Tuning a minibinder for gamma-glutamylcyclotransferase

The target is gamma-glutamylcyclotransferase from Segetibacter. The site is formed mostly by helices and a neighboring loop, where aromatic side chains lie among many acidic ones.

Target sequence: MNSNITRLFVYGTLRRGFHNPAYKYISKHFVEVGEAQVKGKLYDLGEYPGAVATDEESFVKGELYELKEAGEFEWVIEQLDDYEGLNPEEGEAPLYKRQSVEVRFNDQRFQAWIYWYNGNISENALIPSGDYFDSITTKST

The starting design, an 89-residue minibinder: DFERFIERLIAELAKQLKERIPDIDDEDLEFFVQIAERVAQYFRPRRRDHDHDHDGATDFRKFRRYLRRLVRRLFRRARRRRDRRRRRQ

Predicted structure:
């Protein structure tokens, strides 16, 4: 993987508007580029979502971010990797995997980091719109 | 209960870190708490696991070992920030 990539695509509870205290850390280190999407499928895992890559014409909605200070990348990404469960104890599979992905922002395409879910999924948990906000807002009264 | 115990443990550790590392960045420490709380979920016994011989003490030892790694990283971060400030002088 090319470590020059300083963009991050988020689709879950680290997005703006989910009232996650960890978003303060995102906004500290990144500037929001805007709403974007990637090819993939999104699943409702209960307390958080999980996206998986796909060859189908199916998209996950999210936000594209750009790191404010390139020299901070190693520190910031190590923190996010631990937050996303990439460093489990010996003998356990990581919860998410970080990979580069092509992100579609308006008419442009960028390479960014994404955290793909690495656990078991059920097709009954699919969020058809690819937008985690839809799964949250439909639970409101 | 386990969740309340873990929350108190993390809060006390964060307090001690702030006292012992005066140069620690408050936002780094706040995110450390968020990481620790999220990681604790990986070591929480599942409800179905009470039907098996599952050793909660082993899970807690693994969690403590993980926390030690996070703390060491926080120490290195604080030292690097102090060293950068000194080089600017």
């Amino acid at each position: 993987m090319n470590s020059n990539i300083t963009r991050l695509f988020v689709y879950g509870t680290l997005r703006r508007g989910f009232h996650n205290p960890a978003y303060k850390y995102i906004s500290k280190h990144f500037v929001e580029v805007g709403e974007a999407q990637v090819k993939g499928k999104l699943y409702d895992l209960g307390e958080y979502p999980g996206a998986v890559a796909t060859d189908e014409e199916s998209f996950v909605k999210g936000e594209l971010y750009e790191l404010k200070e390139a020299g901070e990348f190693e520190w910031v990404i190590e923190q996010l990797d631990d937050y996303e469960g990439l460093n489990p104890e010996e003998g356990e599979a990581p919860l998410y995997k970080r990979q580069s992905v092509e992100v579609r922002f308006n008419d442009q395409r960028f390479q960014a980091w994404i955290y793909w879910y690495n656990g078991n999924i059920s097709e009954n948990a699919l969020i058809p719109s690819g937008d985690y906000f839809d799964s949250i807002t439909t639970k409101s009264t | 209960d386990f969740e309340r115990f873990i929350e108190r443990l993390i809060a006390e550790l964060a307090k001690q870190l702030k006292e012992r590392i005066p140069d620690i960045d408050d936002e780094d420490l706040e995110f450390f708490v968020q990481i620790a709380e999220r990681v604790a979920q990986y070591f929480r016994p599942r409800r179905r696991d009470h039907d098996h011989d599952h050793d909660g003490a082993t899970d807690f030892r693994k969690f403590r070992r993980y926390l030690r790694r996070l703390v060491r990283r926080l120490f290195r971060r604080a030292r690097r920030r102090r060293d950068r400030r000194r080089r600017r002088q």

On the target, one helical stretch carries A22, Y25 and the basic K24 and K28. Another carries E72, W75, Q79, D82, Y83 and E84, and leads into a loop containing N87 and E89. The binder meets this surface with its second and third helices.

Every structure and outcome here is computed, and none has been tested in the lab. Each trial makes a mutation in the parent, the best design so far, and is judged against it.

Trial 1 is I35K, at a helix 2 isoleucine that rests against target Q79, D82 and Y83. Predicted affinity decreases sharply, and the variant has no reliable binding pose. Although target D82 offers an opposite charge, the spot is probably too enclosed for a lysine.

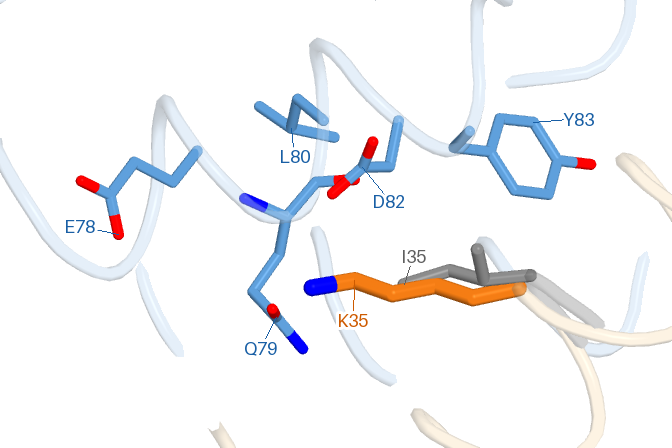
I35K is shown near target Q79, D82 and Y83, with the old side chain gray, the new one orange and target residues blue. Here and below, any dashes link polar atoms that lie close in one sampled model; the text follows the consensus of the predictions, so the two can differ.

Trial 2, F31H, changes the helix 2 phenylalanine that nestles among target A22, Y25, Q79 and Y83. The result is a large decrease in predicted affinity, with the binder's placement left uncertain. Histidine keeps a ring, but a smaller, more polar one that likely suits this hydrophobic patch poorly.

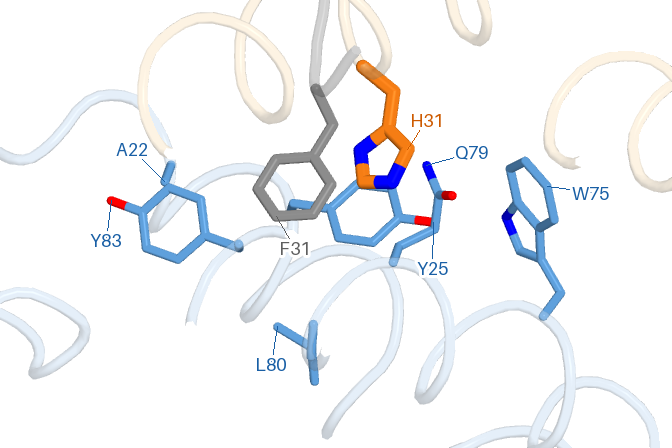
F31H appears with target A22, Y25, Q79 and Y83.

In trial 3, R38I replaces a helix 2 arginine that lies against target Y83, hydrogen bonds to its backbone and forms a salt bridge with target E84. Predicted affinity decreases greatly. No dependable pose emerges, plausibly because isoleucine can supply neither the hydrogen bond nor the charge.

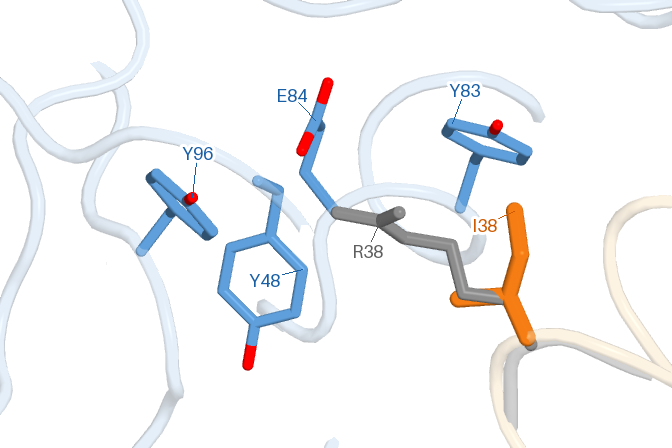
R38I is drawn beside target Y83 and E84.

Trial 4 returns to the isoleucine touching target Q79, D82 and Y83, with I35T. Predicted affinity decreases steeply, and the binder cannot be placed with confidence. Threonine branches as isoleucine does, so its shorter reach or its polar hydroxyl is the likely problem.

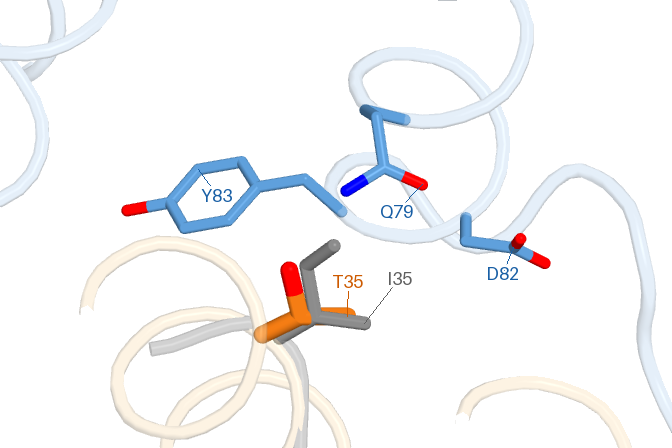
I35T is shown with target Q79, D82 and Y83.

Farther along helix 2, trial 5 makes Y42E, where the tyrosine leans on target G85 and L95. Predicted affinity decreases. The glutamate finds no lasting contact, and its charge is probably unwelcome beside a leucine and an acidic loop.

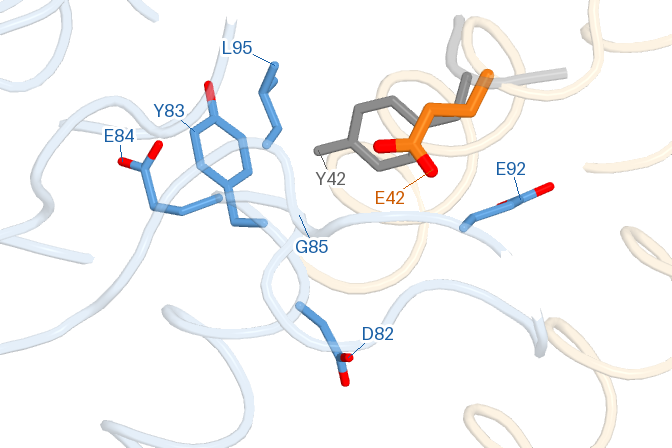
Y42E appears near target E84, G85, E92 and L95.

Trial 6, R73L, moves to helix 3. This arginine lies across target W75 and E78, hydrogen bonds to Q79 and pairs with D82. There is a large decrease in predicted affinity, and no trustworthy pose. Leucine could in principle cover a tryptophan, which suggests that the arginine's reach and polar bonds matter here.

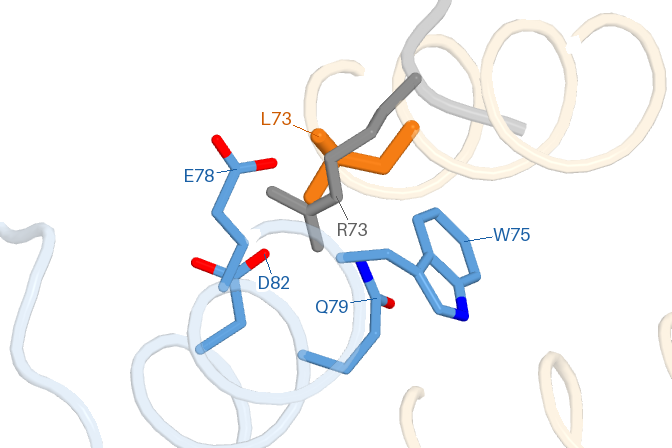
R73L is drawn with target W75, E78, Q79 and D82.

Trial 7 is R84K, toward the end of helix 3, where the arginine forms a salt bridge with target E72. Predicted affinity is about the same, so the parent stays. The lysine holds no steady contact, implying that this outlying bridge contributes little or that a nearby positive charge is enough.

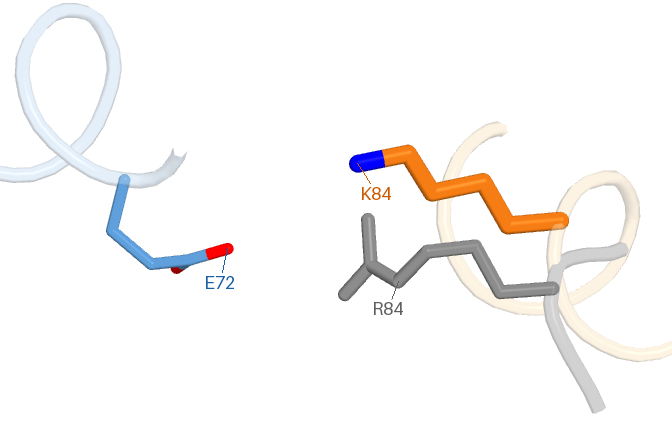
R84K is shown beside target E72.

In trial 8, Q34W replaces a helix 2 glutamine that only grazes target P21, A22 and Y83. Predicted affinity decreases sharply. The tryptophan does settle against target P21, and binder R73 gains a salt bridge with target E78. However, packing is lost between binder E27 and target K24, and between binder Y66 and target N87. The bulky ring may nudge the whole binder out of its fit.

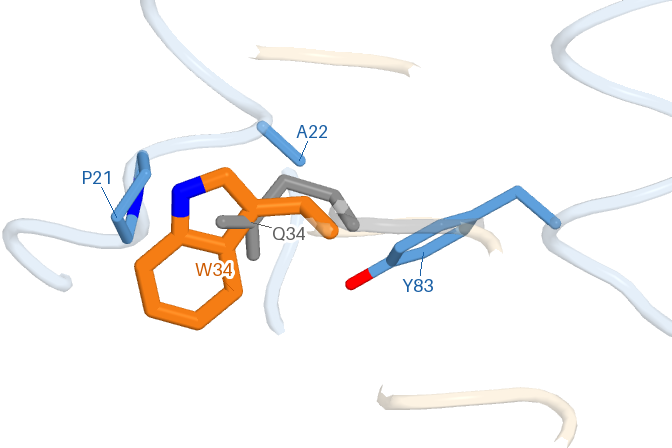
Q34W appears with target P21, A22 and Y83.

Trial 9, F31Y, adds a hydroxyl to the ring held among target A22, Y25, Q79 and Y83. A large decrease in predicted affinity follows, and the pose becomes unreliable. The pocket seems to lack either the room or a hydrogen bond partner for the extra oxygen.

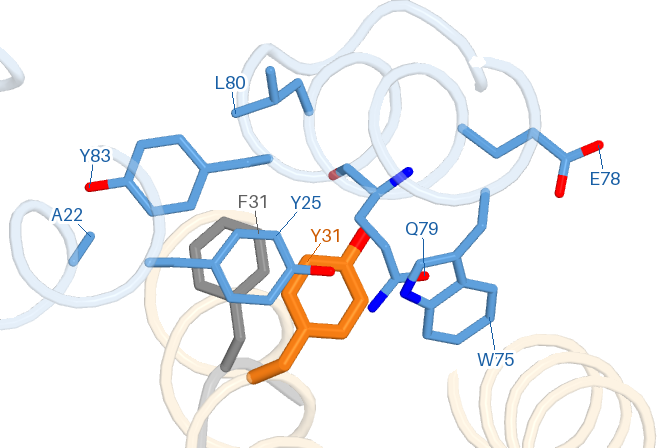
F31Y is drawn among target A22, Y25, Q79, L80 and Y83.

Trial 10 makes R65G at a helix 3 arginine paired with target E89. Predicted affinity decreases. Glycine only brushes that glutamate, although binder Y66 picks up a backbone hydrogen bond to it. The lost salt bridge and glycine's tendency to loosen helices could both contribute.

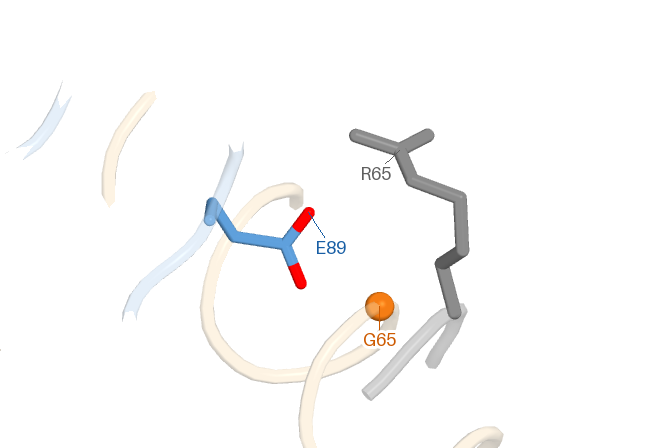
R65G is shown next to target E89.

Trial 11 is Y42L, again at the tyrosine lying on target G85 and L95. Predicted affinity holds roughly level, and the mutation is not kept. Leucine makes only glancing contact with those residues. Set beside Y42E, this suggests that the ring is dispensable and that glutamate's charge or polarity caused the earlier loss.

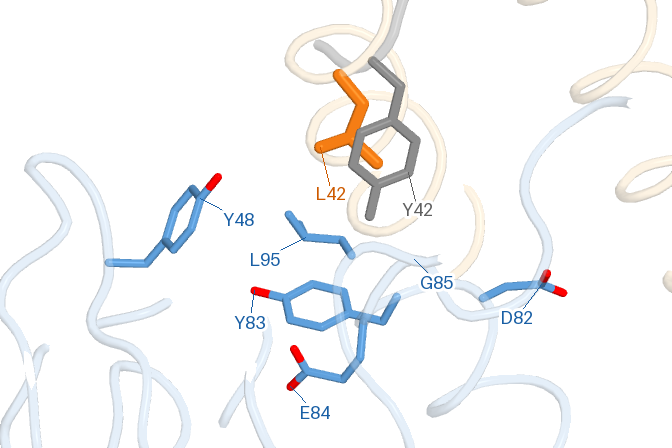
Y42L appears near target G85 and L95.

In trial 12, R77Q alters a helix 3 arginine that bridges to target E72 and rests on W75. The outcome is a decrease in predicted affinity. Glutamine keeps the tryptophan contact but loses the bridge, which is the likeliest cause. Elsewhere, binder R73 gains a salt bridge with target E78, while binder D28 loses its bridge with target K28.

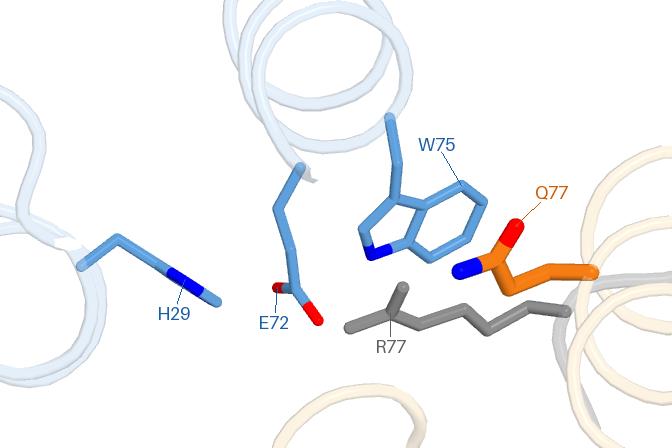
R77Q is drawn with target E72 and W75.

Trial 13, E30D, shortens the helix 2 glutamate that pairs with target K24. Predicted affinity is essentially unchanged, and the parent stands. The aspartate has no stable partner, and the bridge from binder D28 to target K28 also goes. These charge pairs may be worth little individually, as is common where water competes for them.

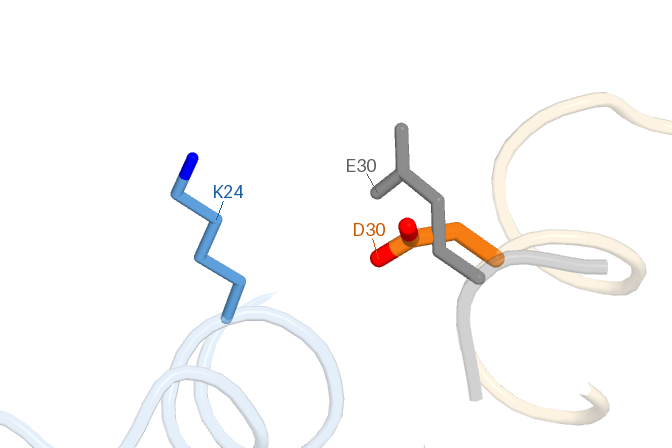
E30D is shown beside target K24.

Trial 14 is Y66K, at a helix 3 tyrosine that hydrogen bonds to target D82 and touches both D82 and N87. Predicted affinity stays about where it was, so the tyrosine remains. Lysine forms a salt bridge with target D82 and a hydrogen bond to the N87 backbone, apparently an even trade.

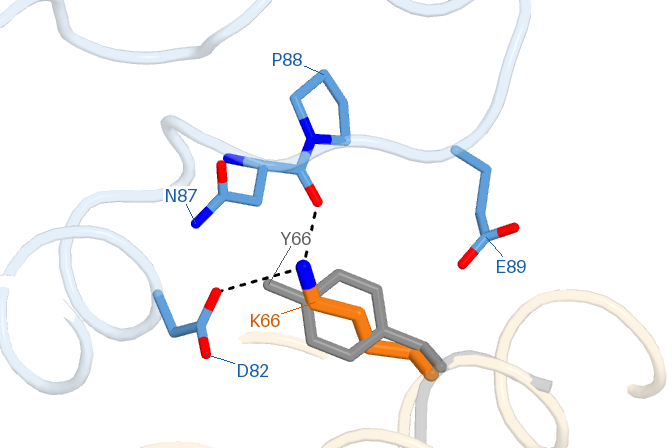
Y66K appears with target D82, N87, P88 and E89.

In trial 15, L70V trims a helix 3 leucine that sits against target D82. There is no clear change in predicted affinity, and the mutation is set aside. Valine still reaches that aspartate. Binder R65, Y66 and R69 gain contacts around target P88 and E89, while binder I35, F43 and Y66 lose others, so the shifts may cancel.

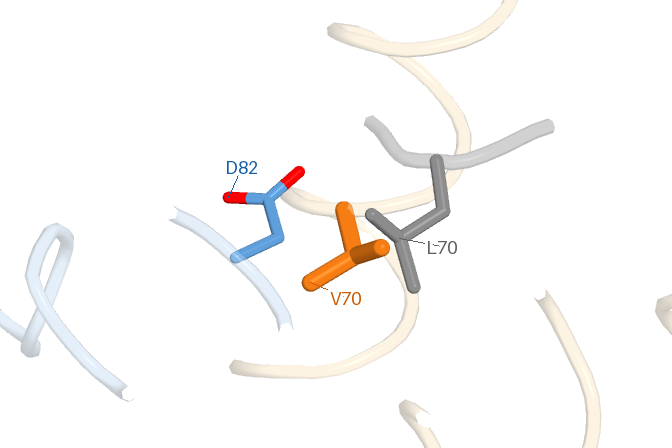
L70V is drawn next to target D82.

Trial 16, F31V, puts a small branched side chain in place of the ring contacting target A22, Y25, Q79 and Y83. Predicted affinity decreases greatly, with no convincing pose. Valine is nonpolar, so together with the histidine and tyrosine variants it suggests that this pocket needs the size and shape of phenylalanine as well as its hydrophobicity.

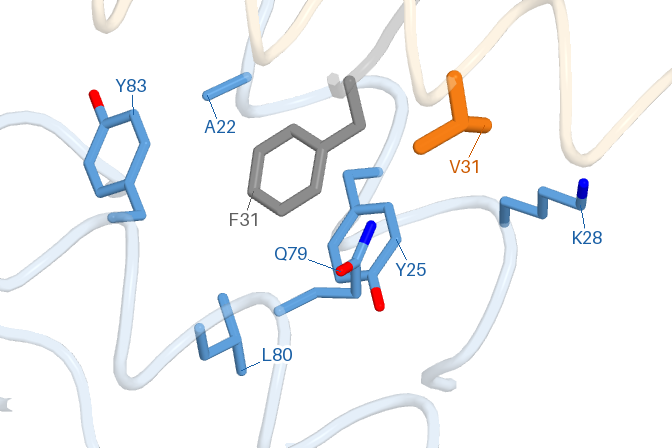
F31V is shown among target A22, Y25, Q79 and Y83.

Trial 17 makes I35A, at the isoleucine set against target Q79, D82 and Y83. The decrease in predicted affinity is large, and the binder's position is unresolved. Alanine is nonpolar and favors helices, so missing bulk is the likely cause. Lysine, threonine and alanine all point to a need for a substantial, uncharged hydrophobic side chain here.

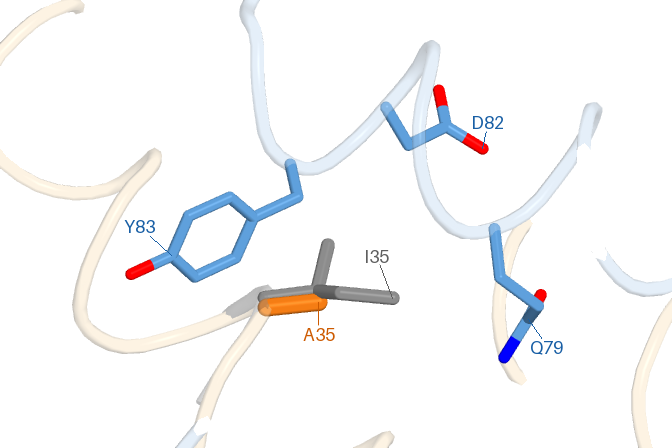
I35A appears with target Q79, D82 and Y83.

Trial 18 is R81H, at a helix 3 arginine with no consistent target contact. Predicted affinity increases, and this variant becomes the parent. The histidine hydrogen bonds to target E72 and packs against E72 and W75, probably because a compact ring settles where a long, flexible chain did not. Other contacts shift too. Binder Y66 leaves target D82 and touches P88 and E89, binder R73 reaches target N87, and binder K62 lets go of target E89.

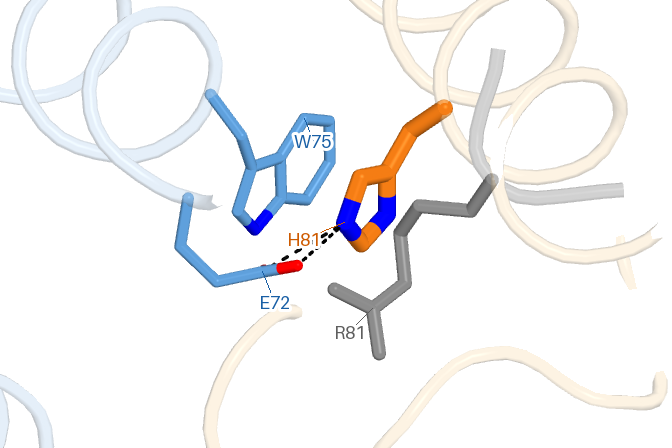
R81H is drawn with target E72 and W75.

Trial 19 adds V39Q to the parent carrying H81. This helix 2 valine only skims target D82. Predicted affinity increases, and the mutation is kept. The longer glutamine hydrogen bonds to the backbone of target D82 and Y83, which valine's side chain cannot do, and this likely explains the gain. Binder R77 also gains a hydrogen bond to the target E78 backbone. Meanwhile, binder Q34 loses its bond to the target A22 backbone, and binder Y66 loses its bond to the target N87 backbone and its contact with P88.

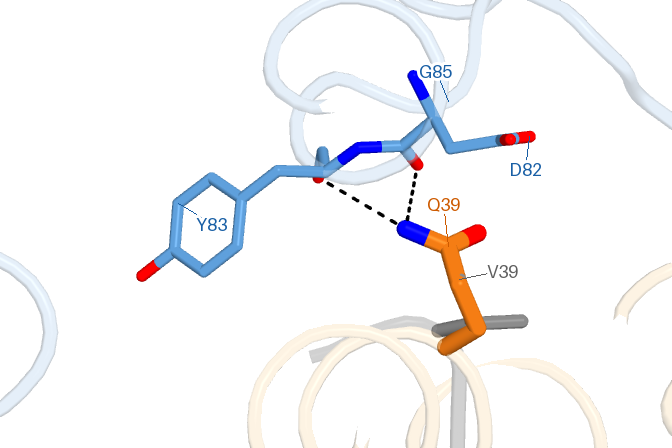
V39Q is shown near target D82, Y83 and G85.

The best design overall is V39Q+R81H. Its predicted affinity is far higher than that of the starting design, and its interface is modelled with confidence.

Final sequence: DFERFIERLIAELAKQLKERIPDIDDEDLEFFVQIAERQAQYFRPRRRDHDHDHDGATDFRKFRRYLRRLVRRLFRRARRHRDRRRRRQ

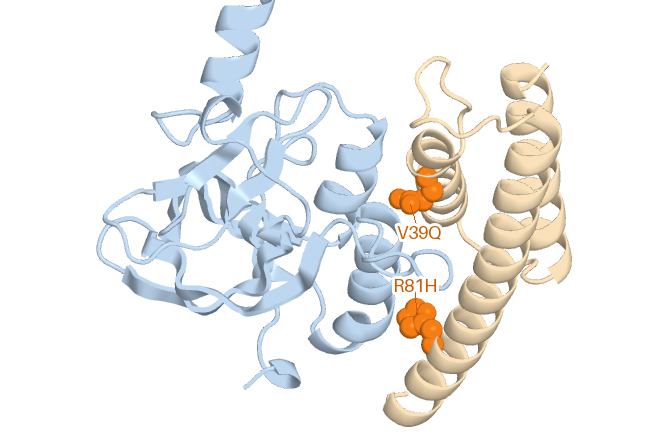
The final complex is shown with the target pale blue, the binder pale orange and the V39Q and R81H side chains as orange spheres.

For this target, the predictions favor a closely fitted hydrophobic center on binder helix 2. That means phenylalanine at position 31, among target A22, Y25, Q79, L80 and Y83, and isoleucine at 35, against target Q79, D82 and Y83. Beside them belong polar side chains long enough to reach the target's backbone: arginine at 38, which also pairs with target E84, and glutamine at 39.

On helix 3, the predictions favor arginines at 65, 73 and 77, which in the final model meet the acidic target residues E89, D82 and E78, and a histidine at 81 against target E72 and W75. Binder positions 30, 42, 66, 70 and 84 each tolerate at least one alternative. The changes to avoid are smaller or more polar side chains at 31 and 35, a bulky ring at 34, an acid at 42, and uncharged replacements for the arginines at 38, 65, 73 and 77, with 38 and 73 the most sensitive in these trials.